# Side-chain replacements in a nanobody against a DUF1918 domain-containing protein

The site on this DUF1918 domain-containing protein asks a binder to satisfy several kinds of chemistry at once. The target's strands present aliphatic side chains (L6, V59), aromatic rings (Y26, Y42, F52), a positive charge (R61) and backbone groups available for hydrogen bonding. A binder has to cover the nonpolar surface without leaving buried polar groups unpaired.

Target sequence: MEAVELKQTIQLAVGDTLVSATGSVYEITKLARVGRGIRVHYVTEAGHAGRFTAAPDAVTRVRRSGSLQAA

Starting nanobody: EVQLVESGGGVVQPGGSLRLSCAASGFTYSNDESYWYRQAAGIERELIASIDNSDLTHYVDSVKGRFTISRDNSENTMYLQMNSLRAEDTGLYYCARVGMVPNPDNPDIYTGTLYWGQGTLVTVSS

This is the structural model for those sequences.
Amino acid sequence: MEAVELKQTIQLAVGDTLVSATGSVYEITKLARVGRGIRVHYVTEAGHAGRFTAAPDAVTRVRRSGSLQAA
Amino acid sequence: EVQLVESGGGVVQPGGSLRLSCAASGFTYSNDESYWYRQAAGIERELIASIDNSDLTHYVDSVKGRFTISRDNSENTMYLQMNSLRAEDTGLYYCARVGMVPNPDNPDIYTGTLYWGQGTLVTVSS
Repeated sequence: MEAVELKQTIQLAVGDTLVSATGSVYEITKLARVGRGIRVHYVTEAGHAGRFTAAPDAVTRVRRSGSLQAA
Repeated sequence: EVQLVESGGGVVQPGGSLRLSCAASGFTYSNDESYWYRQAAGIERELIASIDNSDLTHYVDSVKGRFTISRDNSENTMYLQMNSLRAEDTGLYYCARVGMVPNPDNPDIYTGTLYWGQGTLVTVSS
């Protein structure tokens, strides 16, 4: 299992990789404030673009970048 | 509304033990993870222990073998048993919980809210 951490939506950055419950990965390509929320744009490994909206303080699972900091 | 209330902090001698509790109210998520963090003076809050819905636990090396996280599902309470306490364990201890739900726009992406308690102080006096 890949090492993950929790990040708030407001803390996300372009290039971060989200990890789903099934282990699918989504690379963030754009972030935009939309009303009370943040719209997160992503691309899948297959190259399909998508988006979702979440509150700024909501958290998601993000792949730890660069070095693995297990346990 | 969600409230987390820590208790059990206090002053203890090195080598002593404390048991911290974190009582949650209003937390009704079925897929959750629970955490203990601590913050020493002048240092960022650090994760020290976690437990998931399947009772799988993780610890940072500095507390492994000395601290045990557990929970009582029937009372919506989690615990941190701290043994063999050292001066470096002094700090403000926070519980945190997150409930993850499928996002309406893409249900393969889970989003959640991270809730914090107000902290309970542990002082290990040498």

Numbering is sequential along each chain and follows no antibody scheme. All structures and changes in binding are computed from modelled interfaces, and none is measured. Each trial is made from, and compared with, the working design, meaning the best variant so far.

## CDR3 along the target's strands

Trial 1 makes the replacement N106S in CDR3, where the asparagine hydrogen-bonds to target Y42. It makes essentially no difference to predicted complex formation and is not kept. Serine preserves the bond, lies against Y42 and also bonds to the backbone of target R51. Binder D108 gains a backbone bond to target A21 while binder D105 loses its bond to target T53, so the changes may cancel.

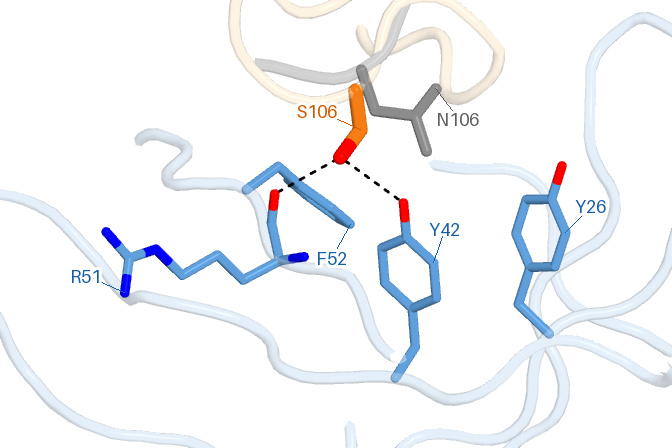
N106S beside target Y26, Y42, R51 and F52, with the old side chain gray, the new one orange and target residues blue. Throughout, dashed lines are the polar contacts of just the one model drawn; the description keeps to bonds found in a majority of the models.

Trial 2 makes N103D in CDR3, where the asparagine rests on target F52 and hydrogen-bonds to the backbone of target T53. The variant is predicted to perform worse than the working design, so N103 stays. No reliable pose emerges. Aspartate is similar in shape but is charged and cannot donate a hydrogen bond, which may leave the target backbone without a partner.

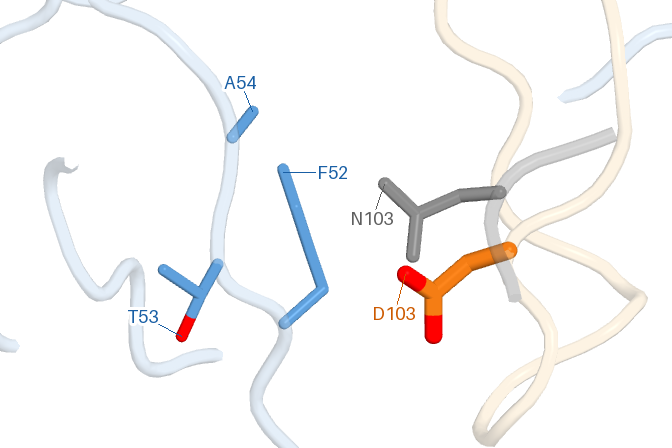
N103D beside target F52, T53 and A54.

Trial 3, M100D, replaces a CDR3 methionine that lies against target T60 and R61. The modelled grip is about as tight as before, and M100 remains. Aspartate forms a salt bridge with R61, and binder V98 picks up target V59. These additions plausibly do little more than repay the lost methionine packing.

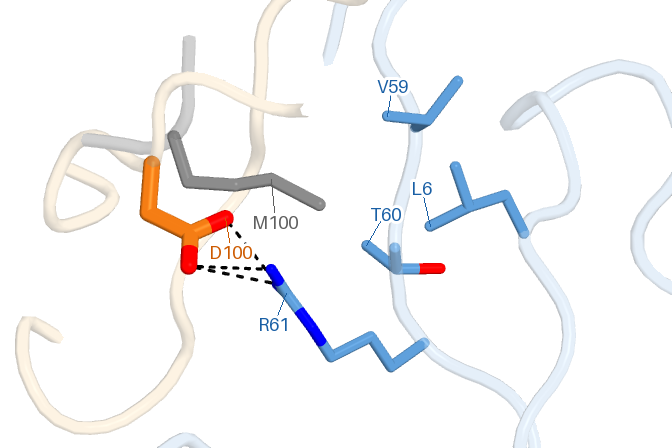
M100D with target L6, V59, T60 and R61.

Trial 4, N106F, puts a ring in place of the amide that bonds to target Y42. The predicted consequence is a loss in complex formation, and N106 is retained. The model cannot place this variant with confidence. Since serine is tolerated, the position probably suits a small polar group that can bond to the tyrosine hydroxyl.

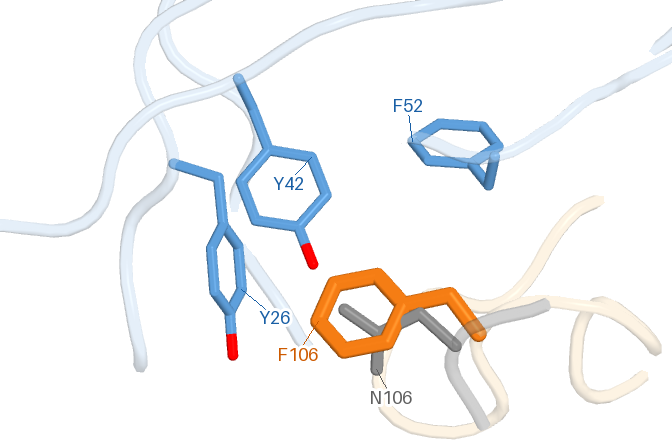
N106F near target Y26, Y42 and F52.

Trial 5 makes V98L at the start of CDR3, where valine touches target L6. In the model, the variant performs worse than the working design and is set aside. Its pose is uncertain, but both residues are nonpolar, which suggests a problem of size or branching.

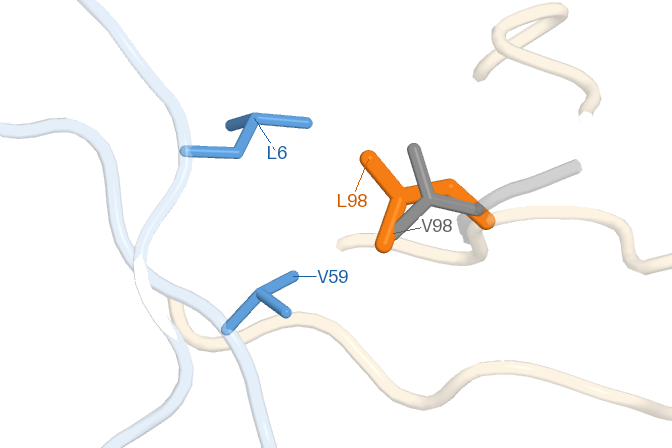
V98L beside target L6 and V59.

Trial 6, V98E, places a carboxylate at the same contact with target L6. The predicted grip is far looser than before, so valine stays. There is no dependable pose to inspect. Glutamate probably adds the cost of burying a charge to that of fitting a longer side chain.

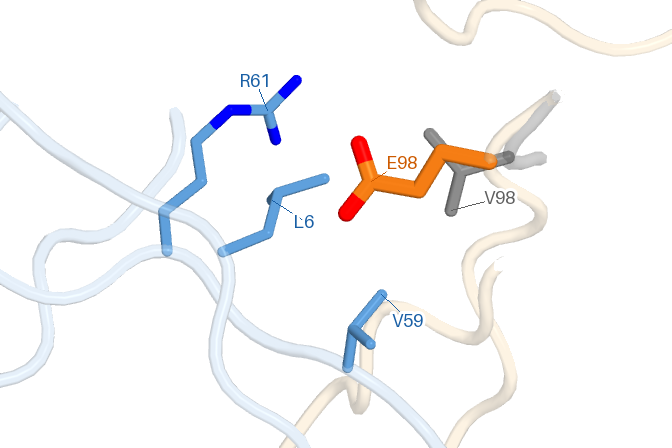
V98E laid onto the earlier design's pose, with target L6, V59 and R61.

Trial 7, M100F, exchanges the methionine on target T60 and R61 for an aromatic residue. The computed result is a gain in complex formation, and M100F enters the working design. Phenylalanine contacts only R61. A rigid ring against arginine may provide a cation–π interaction that the flexible methionine cannot.

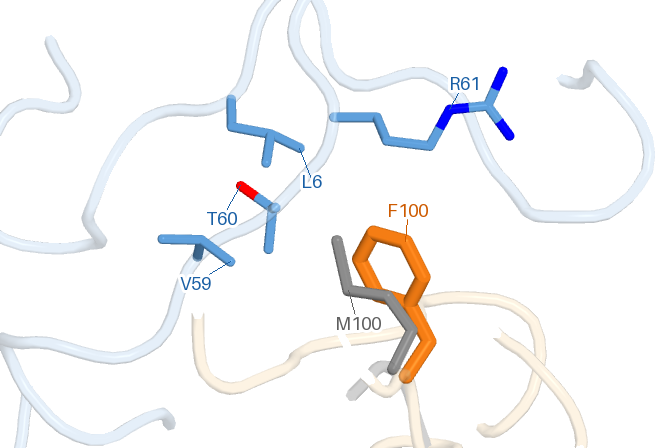
M100F with target L6, V59, T60 and R61.

## CDR1, CDR2 and the flanks of CDR3

Trial 8 makes E33F in CDR1, where glutamate forms a salt bridge with target R61. Predicted performance falls below that of the working design, which keeps E33. The new ring lies on target L6, binder Y35 loses its own contact with L6, and binder F100 gains one with target V59. The rearranged packing apparently fails to make up for the charge pair.

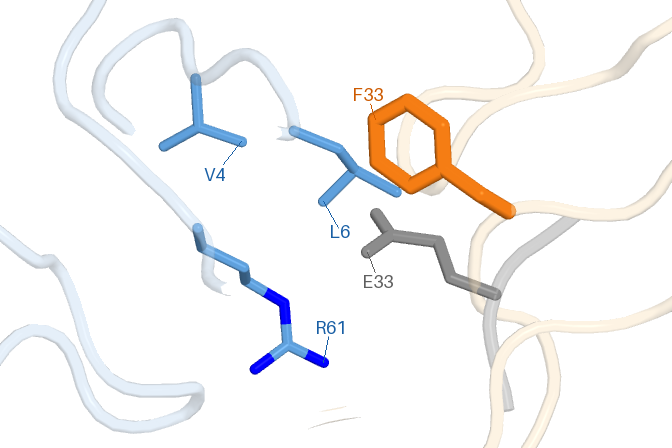
E33F near target V4, L6 and R61.

Trial 9, Y110I, changes a CDR3 tyrosine that sits against target A21. The expected grip is about the same, and the replacement is not adopted. Isoleucine also reaches A21, while binder V98 loses contact with target L6. The tyrosine's ring and hydroxyl therefore seem dispensable.

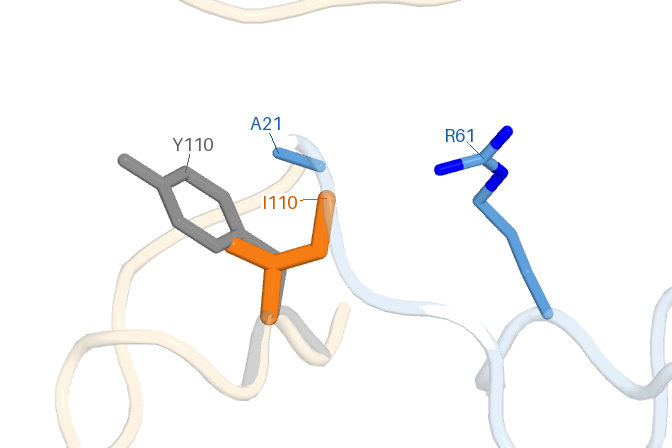
Y110I with target A21 and R61.

Trial 10 combines H58M/N103Y. H58, in CDR2, has no consistent target contact in the working design, whereas N103 engages target F52 and the T53 backbone. The prediction is a large loss in complex formation, and neither replacement is kept. No pose is well defined. Tyrosine may be too large for the position beside the strand, but its effect cannot be separated from that of H58M.

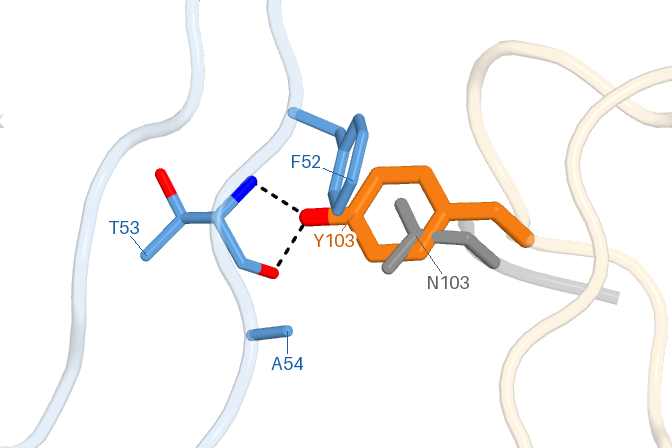
N103Y beside target F52, T53 and A54.

Trial 11 makes G112I/L114V in CDR3. G112 pairs backbone to backbone with target V59, and L114 touches target L6 in the working design. The variant is modelled to perform worse and is dropped. It adopts a different pose, with I112 against target L18, Y26 and F52 and V114 only grazing Y26. A branched side chain at 112 could obstruct the backbone pairing, although either replacement may be responsible.

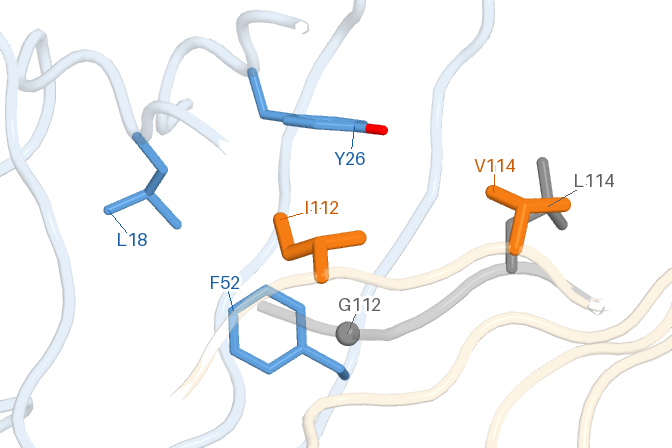
G112I/L114V with target L18, Y26 and F52, the old binder laid onto the new pose.

Trial 12, N103H, alters the asparagine on target F52 and the T53 backbone. The computed grip is neither noticeably tighter nor looser, and N103 stays. Histidine reproduces both contacts. Like asparagine, and unlike aspartate, it can donate a hydrogen bond, which supports a preference for a donor of modest size.

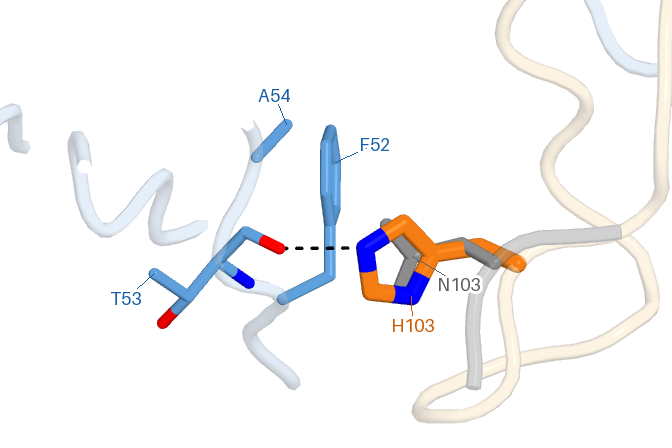
N103H beside target F52, T53 and A54.

Trial 13, L114N, substitutes an amide for the leucine against target L6. The expected effect on complex formation is a loss, so leucine remains. Asparagine makes only glancing contact with target V59. The two side chains are close in size, so the likely cause is polarity on an aliphatic patch.

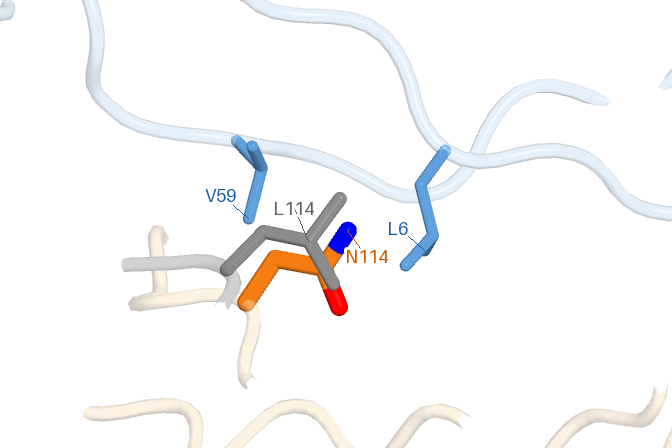
L114N near target L6 and V59.

## The CDR3 contact surface and the target's termini

Trial 14, Y110S, puts a small polar residue in place of the tyrosine on target A21. The variant is predicted to outperform the working design and succeeds it. Serine only brushes target V59, T60 and R61. Binder D108 gains a hydrogen bond to target S24, and binder V98 loses target L6. The benefit may be indirect, with serine letting the loop settle in a way that the bulkier tyrosine and isoleucine do not.

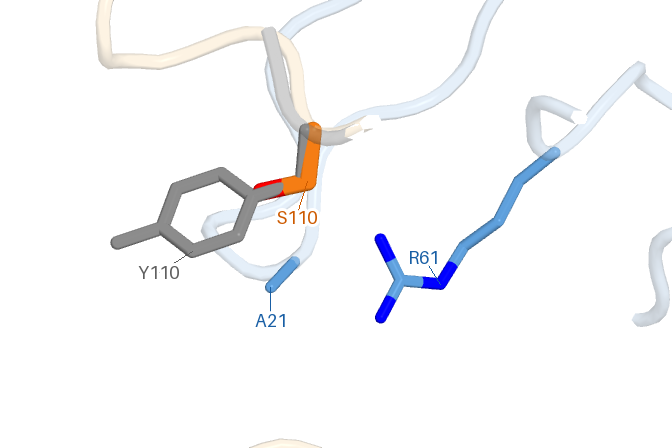
Y110S with target A21 and R61.

Trial 15, F100E, replaces the ring against target R61 with an acid. The modelled grip is much looser, and F100 is retained. The variant has no trustworthy pose. Aspartate only matches methionine here, so an acid is likely a poor substitute for the ring, though the contacts do not explain the size of the drop.

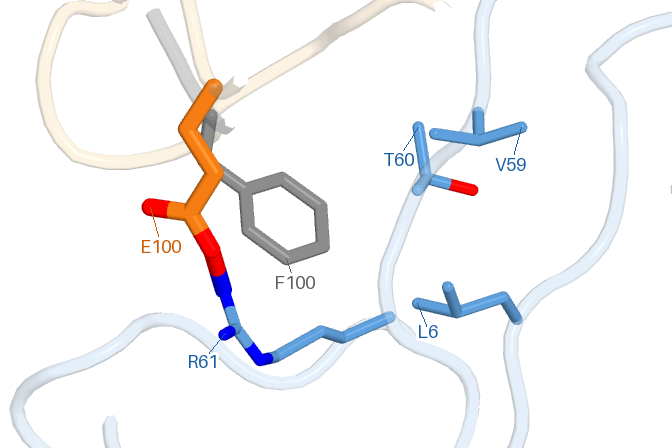
F100E with target L6, V59, T60 and R61.

Trial 16 combines L56N/L114I. In the working design, L56 of CDR2 touches target M1, and L114 now lies on target V59. The model gives a gain in complex formation, and both replacements are carried forward. N56 has no persistent target contact, while I114 stays on V59. Isoleucine may fit that surface better, or asparagine may suit an exposed position, but the trial isolates neither.

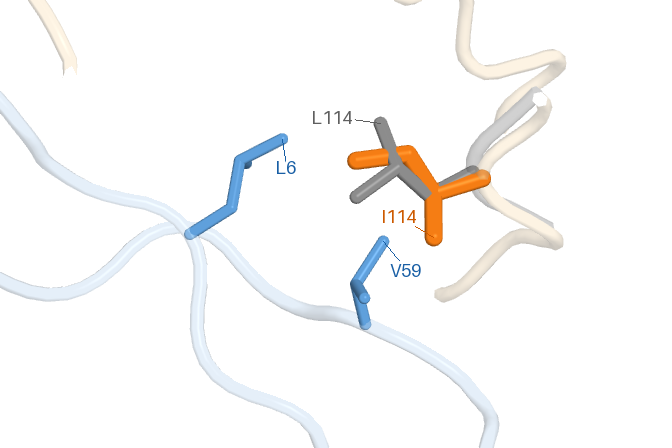
L114I near target L6 and V59.

Trial 17 makes Y35F/I109P. Y35 of CDR1 contacts target L6, and I109 of CDR3 sits among target Y26, Y42 and F52. The variant's predicted performance is far worse than the working design's, and it is discarded. Its binding mode is unresolved. Proline could both bend the loop and leave the aromatic cluster poorly covered, but loss of the Y35 hydroxyl may also contribute.

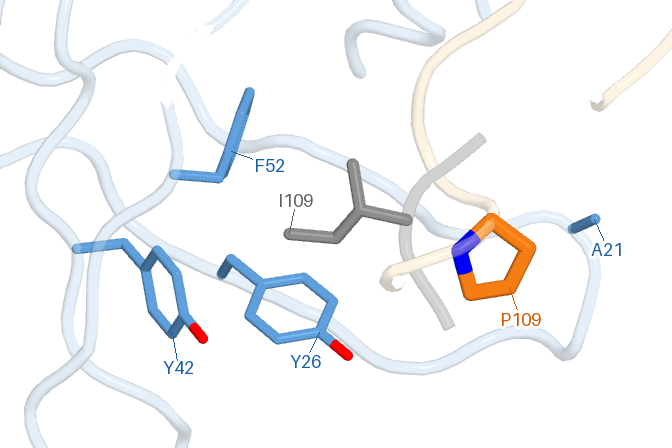
I109P with target A21, Y26, Y42 and F52.

Trial 18, T111V, swaps a hydroxyl for a methyl group on the CDR3 residue against target T60. The predicted grip is looser than before, so T111 stays. Valine keeps the T60 contact and adds target A58, so the contacts do not account for the result. The hydroxyl may help to shape or solvate the loop.

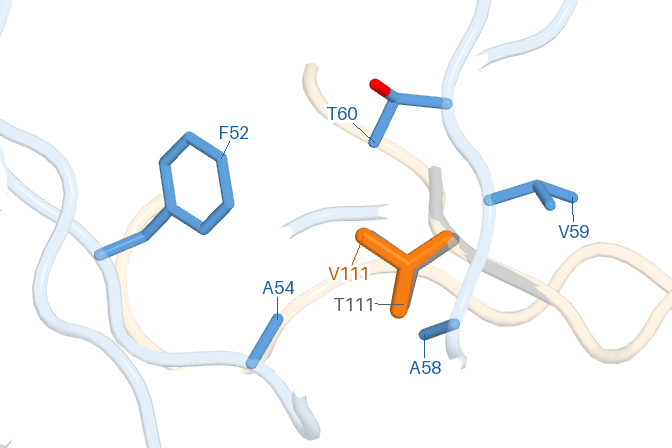
T111V with target F52, A54, A58, V59 and T60.

Trial 19 makes H58R in CDR2, where histidine now rests on target M1 and hydrogen-bonds to its backbone. Computed complex formation is essentially unchanged, and H58 is retained. Arginine bonds to the backbone of target E2 and lies along target L68, Q69 and A70. These residues are near the chain ends and may be too mobile to reward the extra contact.

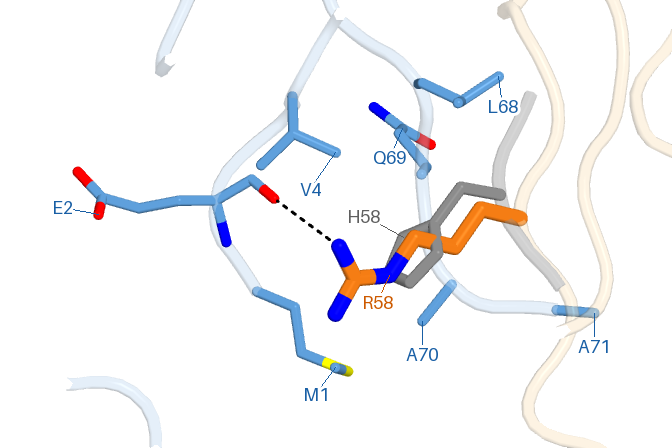
H58R with target M1, E2, V4 and L68 to A71.

## The interface as a whole

The best design is the variant from trial 16, which carries L56N/M100F/Y110S/L114I. It is predicted to bind far better than the starting nanobody, although confidence in its modelled interface is only moderate.

Final nanobody: EVQLVESGGGVVQPGGSLRLSCAASGFTYSNDESYWYRQAAGIERELIASIDNSDNTHYVDSVKGRFTISRDNSENTMYLQMNSLRAEDTGLYYCARVGFVPNPDNPDISTGTIYWGQGTLVTVSS

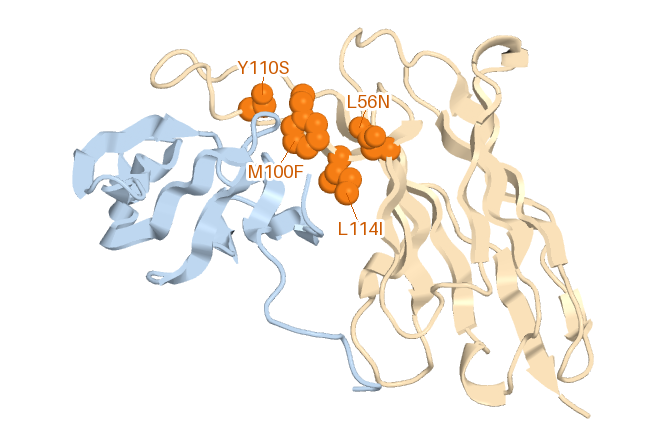
The final complex, with the target pale blue, the binder pale orange and side chains that differ from the start as orange spheres.

The predictions favor an interface carried mainly by CDR3. At the target's aromatic cluster, binder I109 supplies nonpolar cover, while position 106 suits a small polar partner for target Y42. Binder 103 suits a compact donor, asparagine or histidine, which joins binder D105 in bonding to the target T53 backbone. Serine is the best residue tried at binder 110, and in the final model nearby D108 bonds to target S20, T22, S24 and Y26.

Around target R61, the favored arrangement is an acid at binder 33 and an aromatic ring at binder 100. Target L6 and V59 call for nonpolar contact, supplied by binder Y35, V98 and I114. Binder G112 pairs with the V59 backbone, and threonine is preferred to valine at binder 111.

The predictions argue against a longer or charged side chain at binder 98, an acid at 103 or in place of F100, phenylalanine at 33 or 106, and an amide at 114. Tyrosine at 103, proline at 109 and isoleucine at 112 also warrant caution, although each appears only alongside another replacement.